Scientist: The target is a peptidoglycan recognition protein from Leptidea sinapis: MDSECGEVPLAWWGSDRPPNNPVPLEKPVYYVIIQHTVSPECYTDEECVHLLRKIREVHIIKRKFNDIGNSFYVASNGNIYEGAGWNVGRHTRGYNNKSIGISFIGDFRDKLPTDAALKSAQEFIMCHVDNRNIFGDYKLLGHYQVSNTTSPGHLLKELIQTWPNFSKTVE

The starting design, our first template, is an 82-residue minibinder: MSVLEFYYELFVEGDEVLNDGDVTMGYVWIDESLDDPELKKEILEAFDKVLEAEEGSEEYEEALEALKKLLKKGRDKDKKNQ

Predicted structure:
């Protein structure tokens, strides 16, 4: 199982349930949207995979999504797990077909993600820009800019404004 | 802090606008962590109604209000048992 930019493939952790009718994203995408799960953090593959399988079950079975909602999930140990990946996600109404959603696993209202998680997310984005899965002039957005939410939480919201390609305007 | 206290604070006392992530994660973690099987069943059924309703609908809002009441009841029961 190959991973393009170091992510843990869905086929590795989520083989118990195939996606429902996945729709490929048209690449490259224009938007990278950051959110958080508002949950405890996880630090081992075992913990993170267990949590992600549960989220995925709720999304598919109860919410009737095609797959887990976000494109990729970033854990506190720095691992990145493929969710919907390069298929159209269900993370941001109006943006799902032209973006990837990256969700940090945790509650980042009053603390930042670990340095490992932050570094991994930025390197992951840069890798996909280099591989032309994300446009070089993409817009980095916080979820709060495109949905009625405070996600990705106050501290992470402030931090991502210092990241490359952060955009104060959506369009 | 117990899982009930966390979600009571998030859903009932918090001023954050709730989204799918909050509700989905609440379901997942209460399923994993709550040790009272009858209370767990009751709360998870309330979560189901929120998760299966269309966001913004009257059904969604009624389900969310019912869930908040159960989280408060569960938190109050938890305090009595300590």
């Amino acid at each position: 199982m190959d991973s393009e930019c170091g992510e843990v493939p869905l086929a590795w952790w989520g083989s118990d349930r195939p996606p429902n009718n996945p729709v490929p994203l048209e690449k490259p995408v224009y938007y990278v949207i950051i959110q958080h799960t508002v949950s405890p953090e996880c630090y081992t593959d075992e913990e993170c995979v267990h949590l992600l399988r549960k989220i995925r079950e709720v999304h598919i079975i109860k919410r009737k999504f095609n797959d887990i909602g976000n494109s990729f999930y970033v854990a506190s140990n720095g691992n990145i797990y493929e969710g919907a990946g390069w298929n159209v996600g269900r993370h941001t109404r109006g943006y799902n077909n032209k973006s990837i959603g990256i969700s940090f696993i945790g509650d980042f209202r009053d603390k930042l993600p670990t340095d490992a998680a932050l570094k991994s997310a930025q390197e992951f984005i840069m890798c996909h820009v280099d591989n032309r899965n994300i446009f070089g002039d993409y817009k980095l957005l916080g979820h709060y800019q495109v949905s009625n939410t405070t996600s990705p939480g106050h501290l992470l919201k402030e931090l991502i404004q210092t990241w490359p390609n952060f955009s104060k305007t959506v369009e | 802090m117990s899982v009930l206290e966390f979600y009571y604070e998030l859903f009932v006392e918090g001023d954050e606008v709730l989204n799918d992530g909050d509700v989905t994660m609440g379901y997942v973690w209460i399923d994993e962590s709550l040790d009272d099987p009858e209370l767990k069943k009751e709360i998870l059924e309330a979560f189901d109604k929120v998760l299966e309703a269309e966001e913004g609908s009257e059904e969604y809002e009624e389900a969310l209000e019912a869930l908040k009441k159960l989280l408060k009841k569960g938190r109050d029961k938890d305090k009595k048992n300590q």

Where do the two meet?

Colleague: The binder's second helix lies against target Ile55 and Val58, a hydrophobic patch bordered by the positive Lys54, Lys62 and Arg63. Its first helix reaches target Val38, and a binder loop meets target Asn148 to Thr150. Every structure and effect here comes from a model that predicts and scores the interface, not from measurement.

Scientist: What does V28I+L51M do? Binder Val28 rests on target Lys54 and Ile55, and binder Leu51 on target Val58, Lys62 and Arg63.

Colleague: The mutant scores level with the template, which stays. Ile28 adds target Val58 and Met51 keeps the leucine's partners, while a few contacts elsewhere drop away. Both conservative swaps seem tolerated.

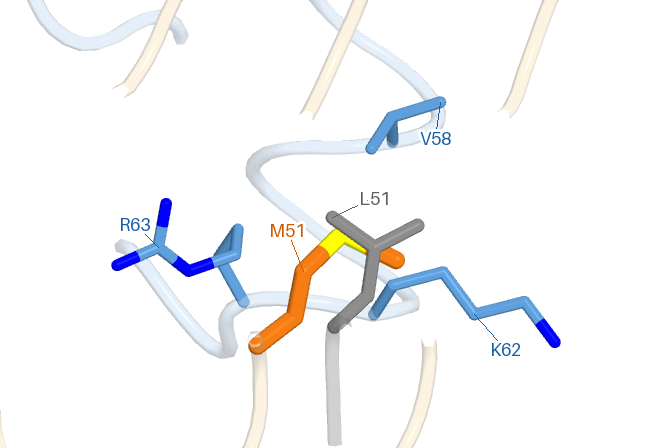
L51M beside target Val58, Lys62 and Arg63, with the old side chain gray, the new one orange and target residues blue. These views use one predicted model apiece and draw its polar contacts as dashes; the text counts only contacts that most of the models share.

Scientist: And E52A? Binder Glu52 only grazes target Lys62.

Colleague: Predicted binding is about the same, so Glu52 remains. Alanine grazes that lysine too, suggesting the charge here contributes little.

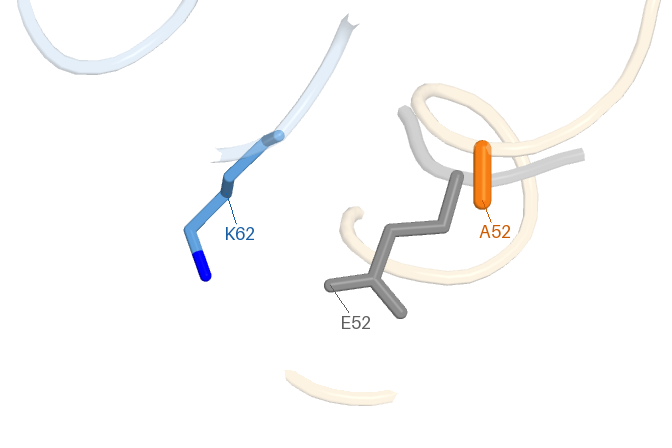
E52A beside target Lys62.

Scientist: What about L10Y+L51F? Binder Leu10 touches target Val38, and binder Leu51, besides its packing, makes a backbone hydrogen bond to target Arg63.

Colleague: It comes out even in the prediction and isn't kept. Tyr10 reaches target Val38 and Arg109, and binder Tyr7 hydrogen-bonds to the Val38 backbone. Phe51 packs as leucine does but loses the backbone bond, so gains and losses may cancel.

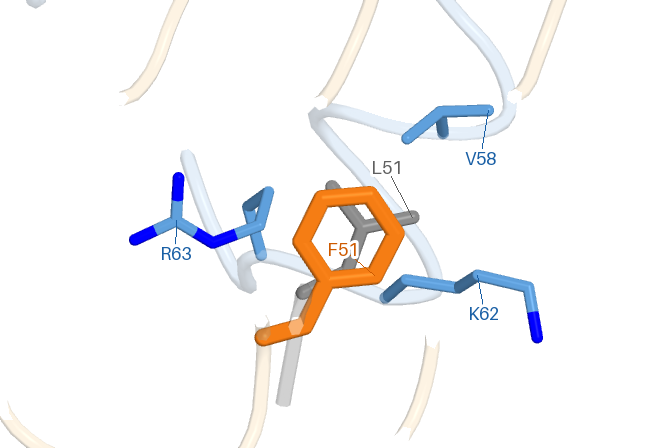
L51F with target Val58, Lys62 and Arg63.

Scientist: How does E16D+D22E+M25Q+Y27N fare? Binder Glu16 hydrogen-bonds to target Thr150, and Asp22 brushes target Val38. Met25 sits among target Thr37, Ser39, Leu51 and Ile55, and Tyr27 covers target Val58 and Lys62.

Colleague: It scores far below the template, and the model cannot place it reliably. Making positions 25 and 27 more polar plausibly removes hydrophobic packing, though no single mutation can be blamed.

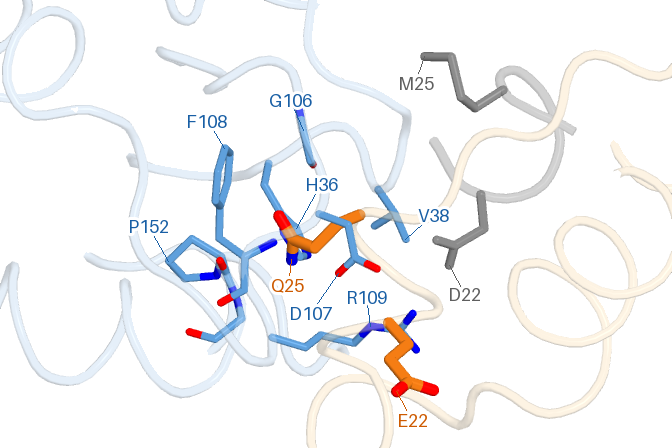
M25Q and D22E, overlaid on the template's pose, near target His36, Val38, Asp107 and Arg109.

Scientist: And Y27S+E32Y? That changes the same tyrosine, plus binder Glu32, which hydrogen-bonds to target His50.

Colleague: Predicted binding is much weaker, with no dependable pose to inspect. Serine probably cannot cover what the ring covers, and Tyr32 removes a negative charge near a positive surface. Either could matter.

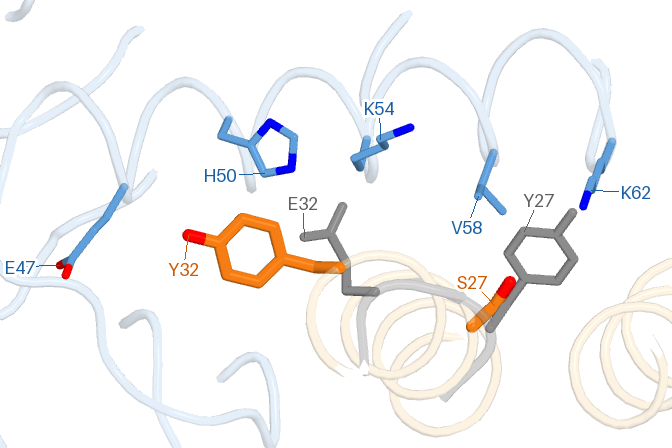
E32Y and Y27S with target His50, Lys54, Val58 and Lys62.

Scientist: What happens with D20Q+V28M? Binder Asp20 has a salt bridge to target Arg63 and a hydrogen bond to target His59, while Val28 lies against target Lys54 and Ile55.

Colleague: The mutant comes out far behind in the prediction, and its placement is uncertain. Glutamine cannot form the salt bridge, and methionine may be too long for valine's spot, but the effects can't be separated.

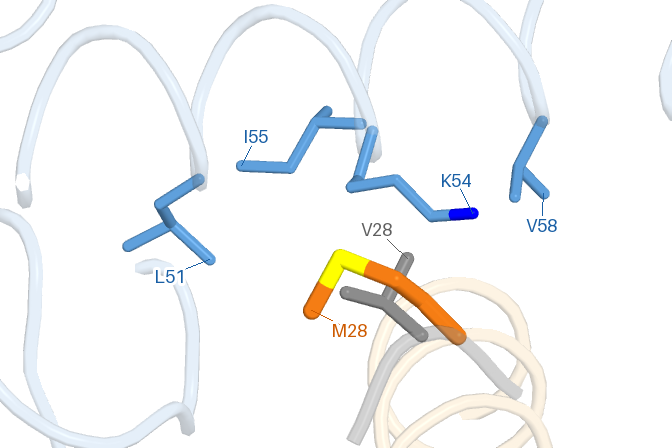
V28M among target Leu51, Lys54, Ile55 and Val58.

Scientist: Take L10Y+M25A+Y27W+E32Q. The old residues' target partners include Val38, Ile55, Val58 and His50, respectively.

Colleague: The modelled interaction gets weaker. Tyr10 again reaches target Arg109, Trp27 keeps the tyrosine's partners, and Gln32 still hydrogen-bonds to target His50. Ala25, however, retains only target Ser39. The missing methionine packing is a likely cause, although it isn't isolated.

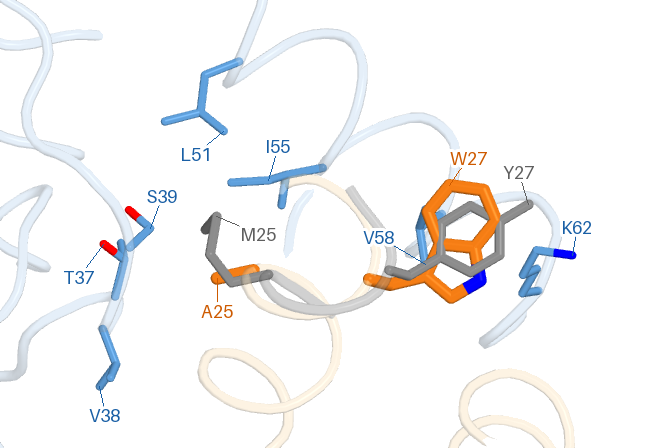
M25A and Y27W with target Thr37, Ser39, Leu51, Ile55, Val58 and Lys62.

Scientist: What about V28Y alone, at the binder valine facing target Lys54 and Ile55?

Colleague: It scores far below the template, with no trustworthy pose. Since isoleucine is tolerated here, I infer that the helices sit close enough to admit a compact branched side chain but exclude a large ring.

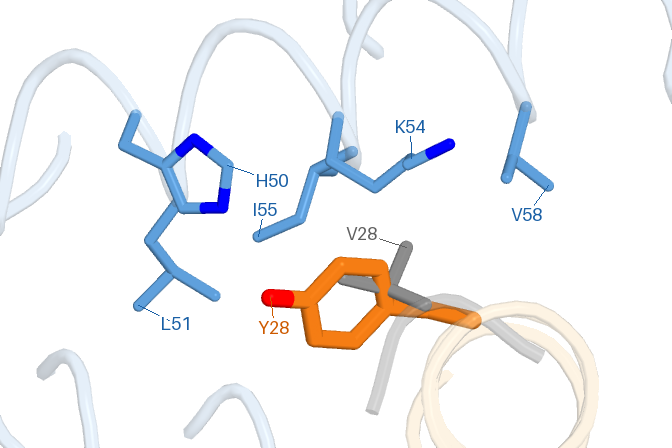
V28Y with target His50, Leu51, Lys54, Ile55 and Val58.

Scientist: And L10Y alone, at the binder leucine touching target Val38?

Colleague: Predicted binding is stronger, and this becomes the template. Tyr10 keeps Val38 and adds target Arg109, while binder Phe6 also settles against Val38. An aromatic ring can lie along an arginine side chain, which may be the benefit. The result suggests that the accompanying mutations mask this gain in the earlier combinations.

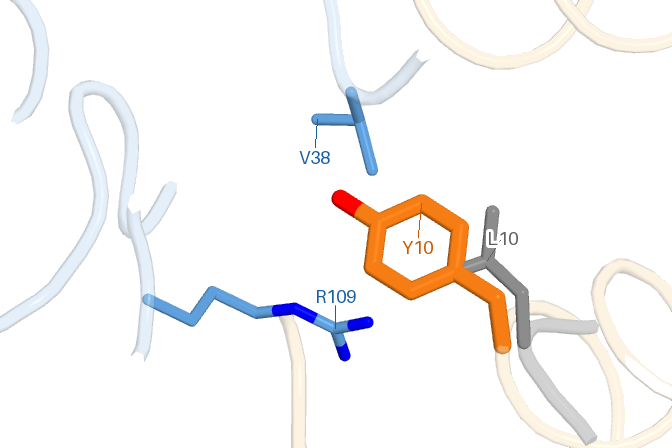
L10Y beside target Val38 and Arg109.

Scientist: From there, what does V17M+L18F+M25K+L51M do? Binder Val17 touches target Asn148 and Thr149, and Leu18 skims Asn148. Met25 packs around target Ile55, and binder Leu51 against target Val58, Lys62 and Arg63.

Colleague: It comes out behind in the prediction. The binder shifts, and Lys25 hydrogen-bonds to target Gln35 and Ser151. Neither Met17 nor Phe18 holds a steady contact, Met51 loses target Val58, and binder Asp20 loses its salt bridge. Lysine may favor polar partners over the hydrophobic patch, though the other mutations could also drive the shift.

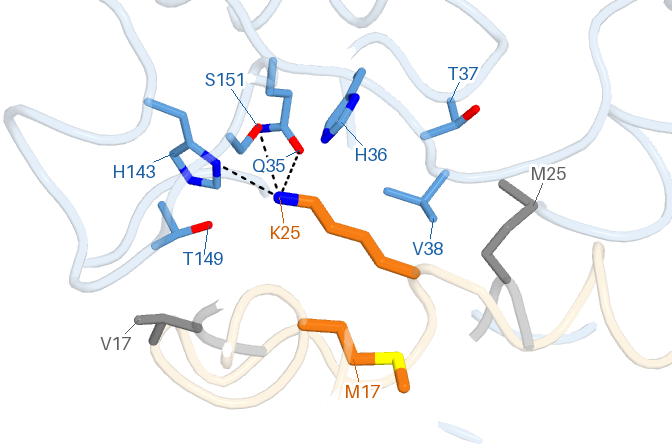
M25K and V17M with target Gln35, Val38, Thr149 and Ser151.

Scientist: How about W29K? Binder Trp29 lies on target Ser39, Pro40 and Leu51.

Colleague: The modelled interaction gets much weaker, and no reliable arrangement emerges. A broad indole ring suits proline and leucine surfaces, which a thin, charged lysine probably cannot cover.

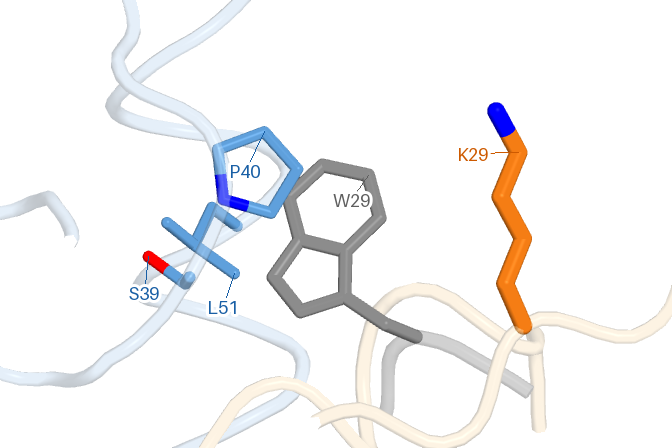
W29K, overlaid on the template's pose, with target Ser39, Pro40 and Leu51.

Scientist: And N19L+G21Q? Binder Asn19 hydrogen-bonds to target Thr149, and Gly21 has no consistent target partner.

Colleague: This mutant scores above the template and replaces it. Leu19 trades the hydrogen bond for packing against Thr149, and Gln21 hydrogen-bonds to the backbone of target His36. Glutamine offers reach that glycine lacks and may also steady the helix, but the gain belongs to the pair.

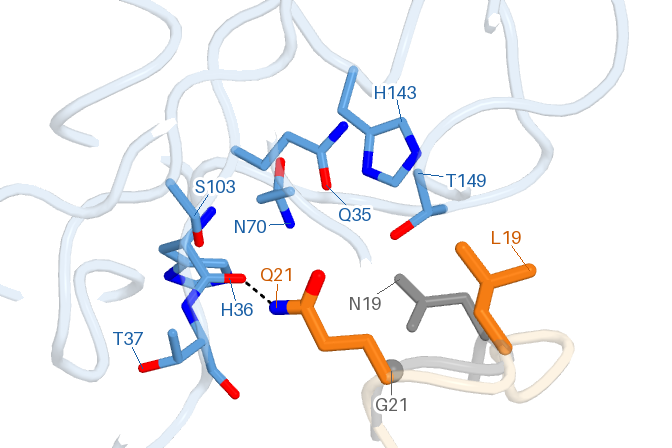
N19L and G21Q with target Gln35, His36, Thr37 and Thr149.

Scientist: What of Y10K+D20R+Y27R+E32Q? Binder Tyr10 now touches only target Val38, and Tyr27 covers target Val58 and Lys62. Asp20 pairs with target Arg63, and Glu32 with target His50 and Lys54.

Colleague: Predicted binding is far weaker, and the pose is unresolved. The mutations remove both salt bridges and both rings while adding positive charge opposite lysines and arginine, so repulsion is a reasonable suspect.

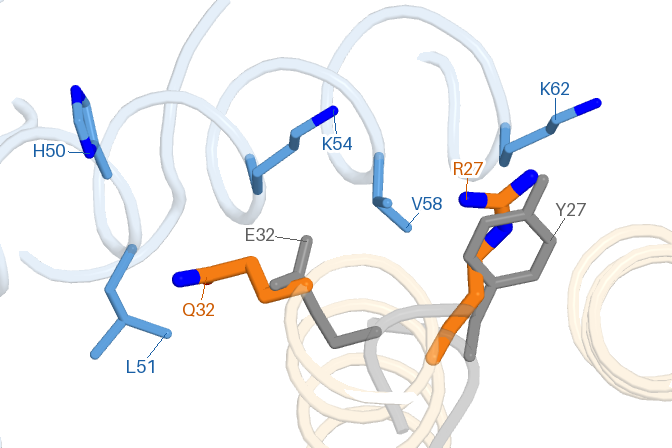
E32Q and Y27R with target His50, Lys54, Val58 and Lys62.

Scientist: And F6V+D22Q+Y27E+V28E? Binder Phe6 and Asp22 make only glancing contacts around target Val38, whereas Tyr27 and Val28 rest on the target helix carrying Ile55 and Val58.

Colleague: It falls far behind in the prediction, without a credible pose. Negative charge might seem to suit the nearby lysines, but positions 27 and 28 face hydrophobic side chains, where burying carboxylates is probably costly.

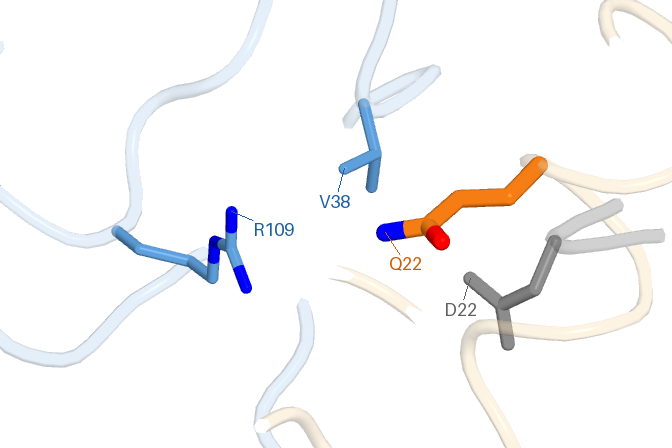
D22Q near target Val38 and Arg109.

Scientist: What does L19Q+E32Q do? Binder Leu19 touches target Thr149, and Glu32 engages target His50 and Lys54.

Colleague: The modelled interaction is essentially unchanged, and the template stays. Gln19 hydrogen-bonds to the backbone of target Asn148. Gln32 keeps the His50 hydrogen bond without the Lys54 salt bridge. Apparently neither the leucine nor that charge is essential.

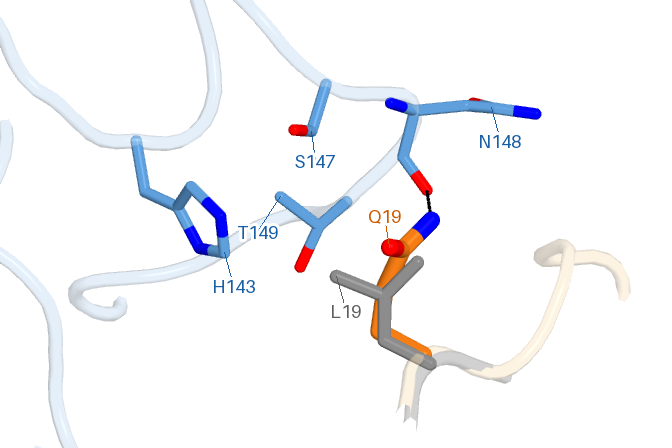
L19Q with target His143, Ser147, Asn148 and Thr149.

Scientist: How about F6L+E16D+T24V+L70V? Binder Phe6 brushes target Val38, Asp107 and Arg109, and Glu16 hydrogen-bonds to target Thr150. Thr24 touches target Ile55, Val58 and His59, hydrogen-bonding to the histidine. Leu70 has no steady target contact.

Colleague: It comes out ahead in the prediction and becomes the template. Leu6 meets target Ser39, Asp16 hydrogen-bonds to target Thr149 and Thr150, and Val24 packs against target Val58 and His59. Binder Tyr7 gains a bond to the target Val38 backbone, and Glu9 a salt bridge to target Arg109, although binder Asp20 loses its His59 bond and Leu19 its Thr149 contact. The shorter aspartate may fit the target loop better, and valine may suit the hydrophobic patch, but neither is isolated. The contacts suggest no role for Val70.

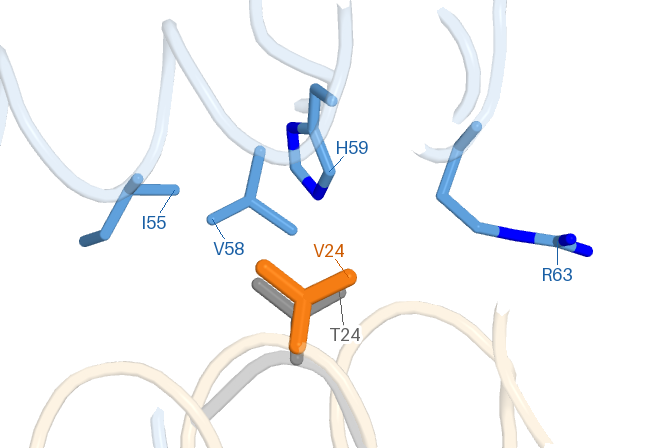
T24V with target Ile55, Val58, His59 and Arg63.

Scientist: Which design is best overall?

Colleague: That one, carrying F6L+L10Y+E16D+N19L+G21Q+T24V+L70V. Its predicted binding is much stronger than the starting design's, and its interface is modelled with confidence. Its sequence is: MSVLELYYEYFVEGDDVLLDQDVVMGYVWIDESLDDPELKKEILEAFDKVLEAEEGSEEYEEALEALKKVLKKGRDKDKKNQ

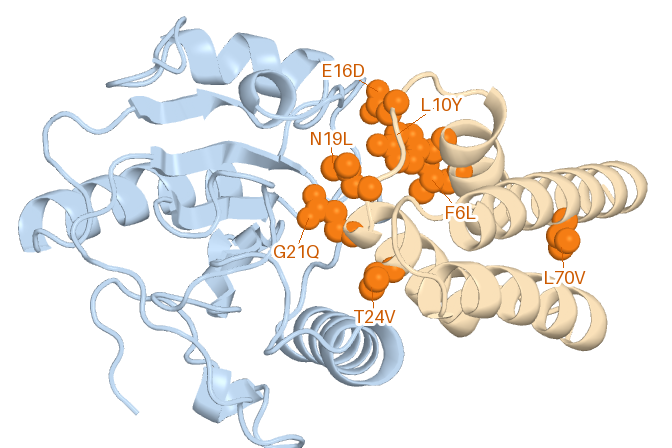
The final complex, with the target pale blue, the binder pale orange and side chains that differ from the start as orange spheres.

Scientist: So what does this target want from a binder?

Colleague: The predictions favor a hydrophobic face on the binder's second helix. That means compact side chains at 24 and 28, methionine at 25 reaching target Ile55, an aromatic ring at 27 over target Val58 and Lys62, and tryptophan at 29 on target Pro40. Around it, binder Asp20, Asp31 and Asp48 pair with target Arg63, Lys54 and Lys62, respectively.

At the edges, they favor tyrosine at binder position 10. Aspartate at 16, bonding to target Thr149 and Thr150, and glutamine at 21, bonding to target Gln35 in the final model, also look useful, though their support comes only from combinations. Binder positions 19 and 52 appear more forgiving.

The clearest things to avoid are a bulky ring at 28 and lysine at 29. The combined mutants also argue against small or polar replacements at 25 and 27, charges within the hydrophobic face, and positive residues opposite the target's basic rim.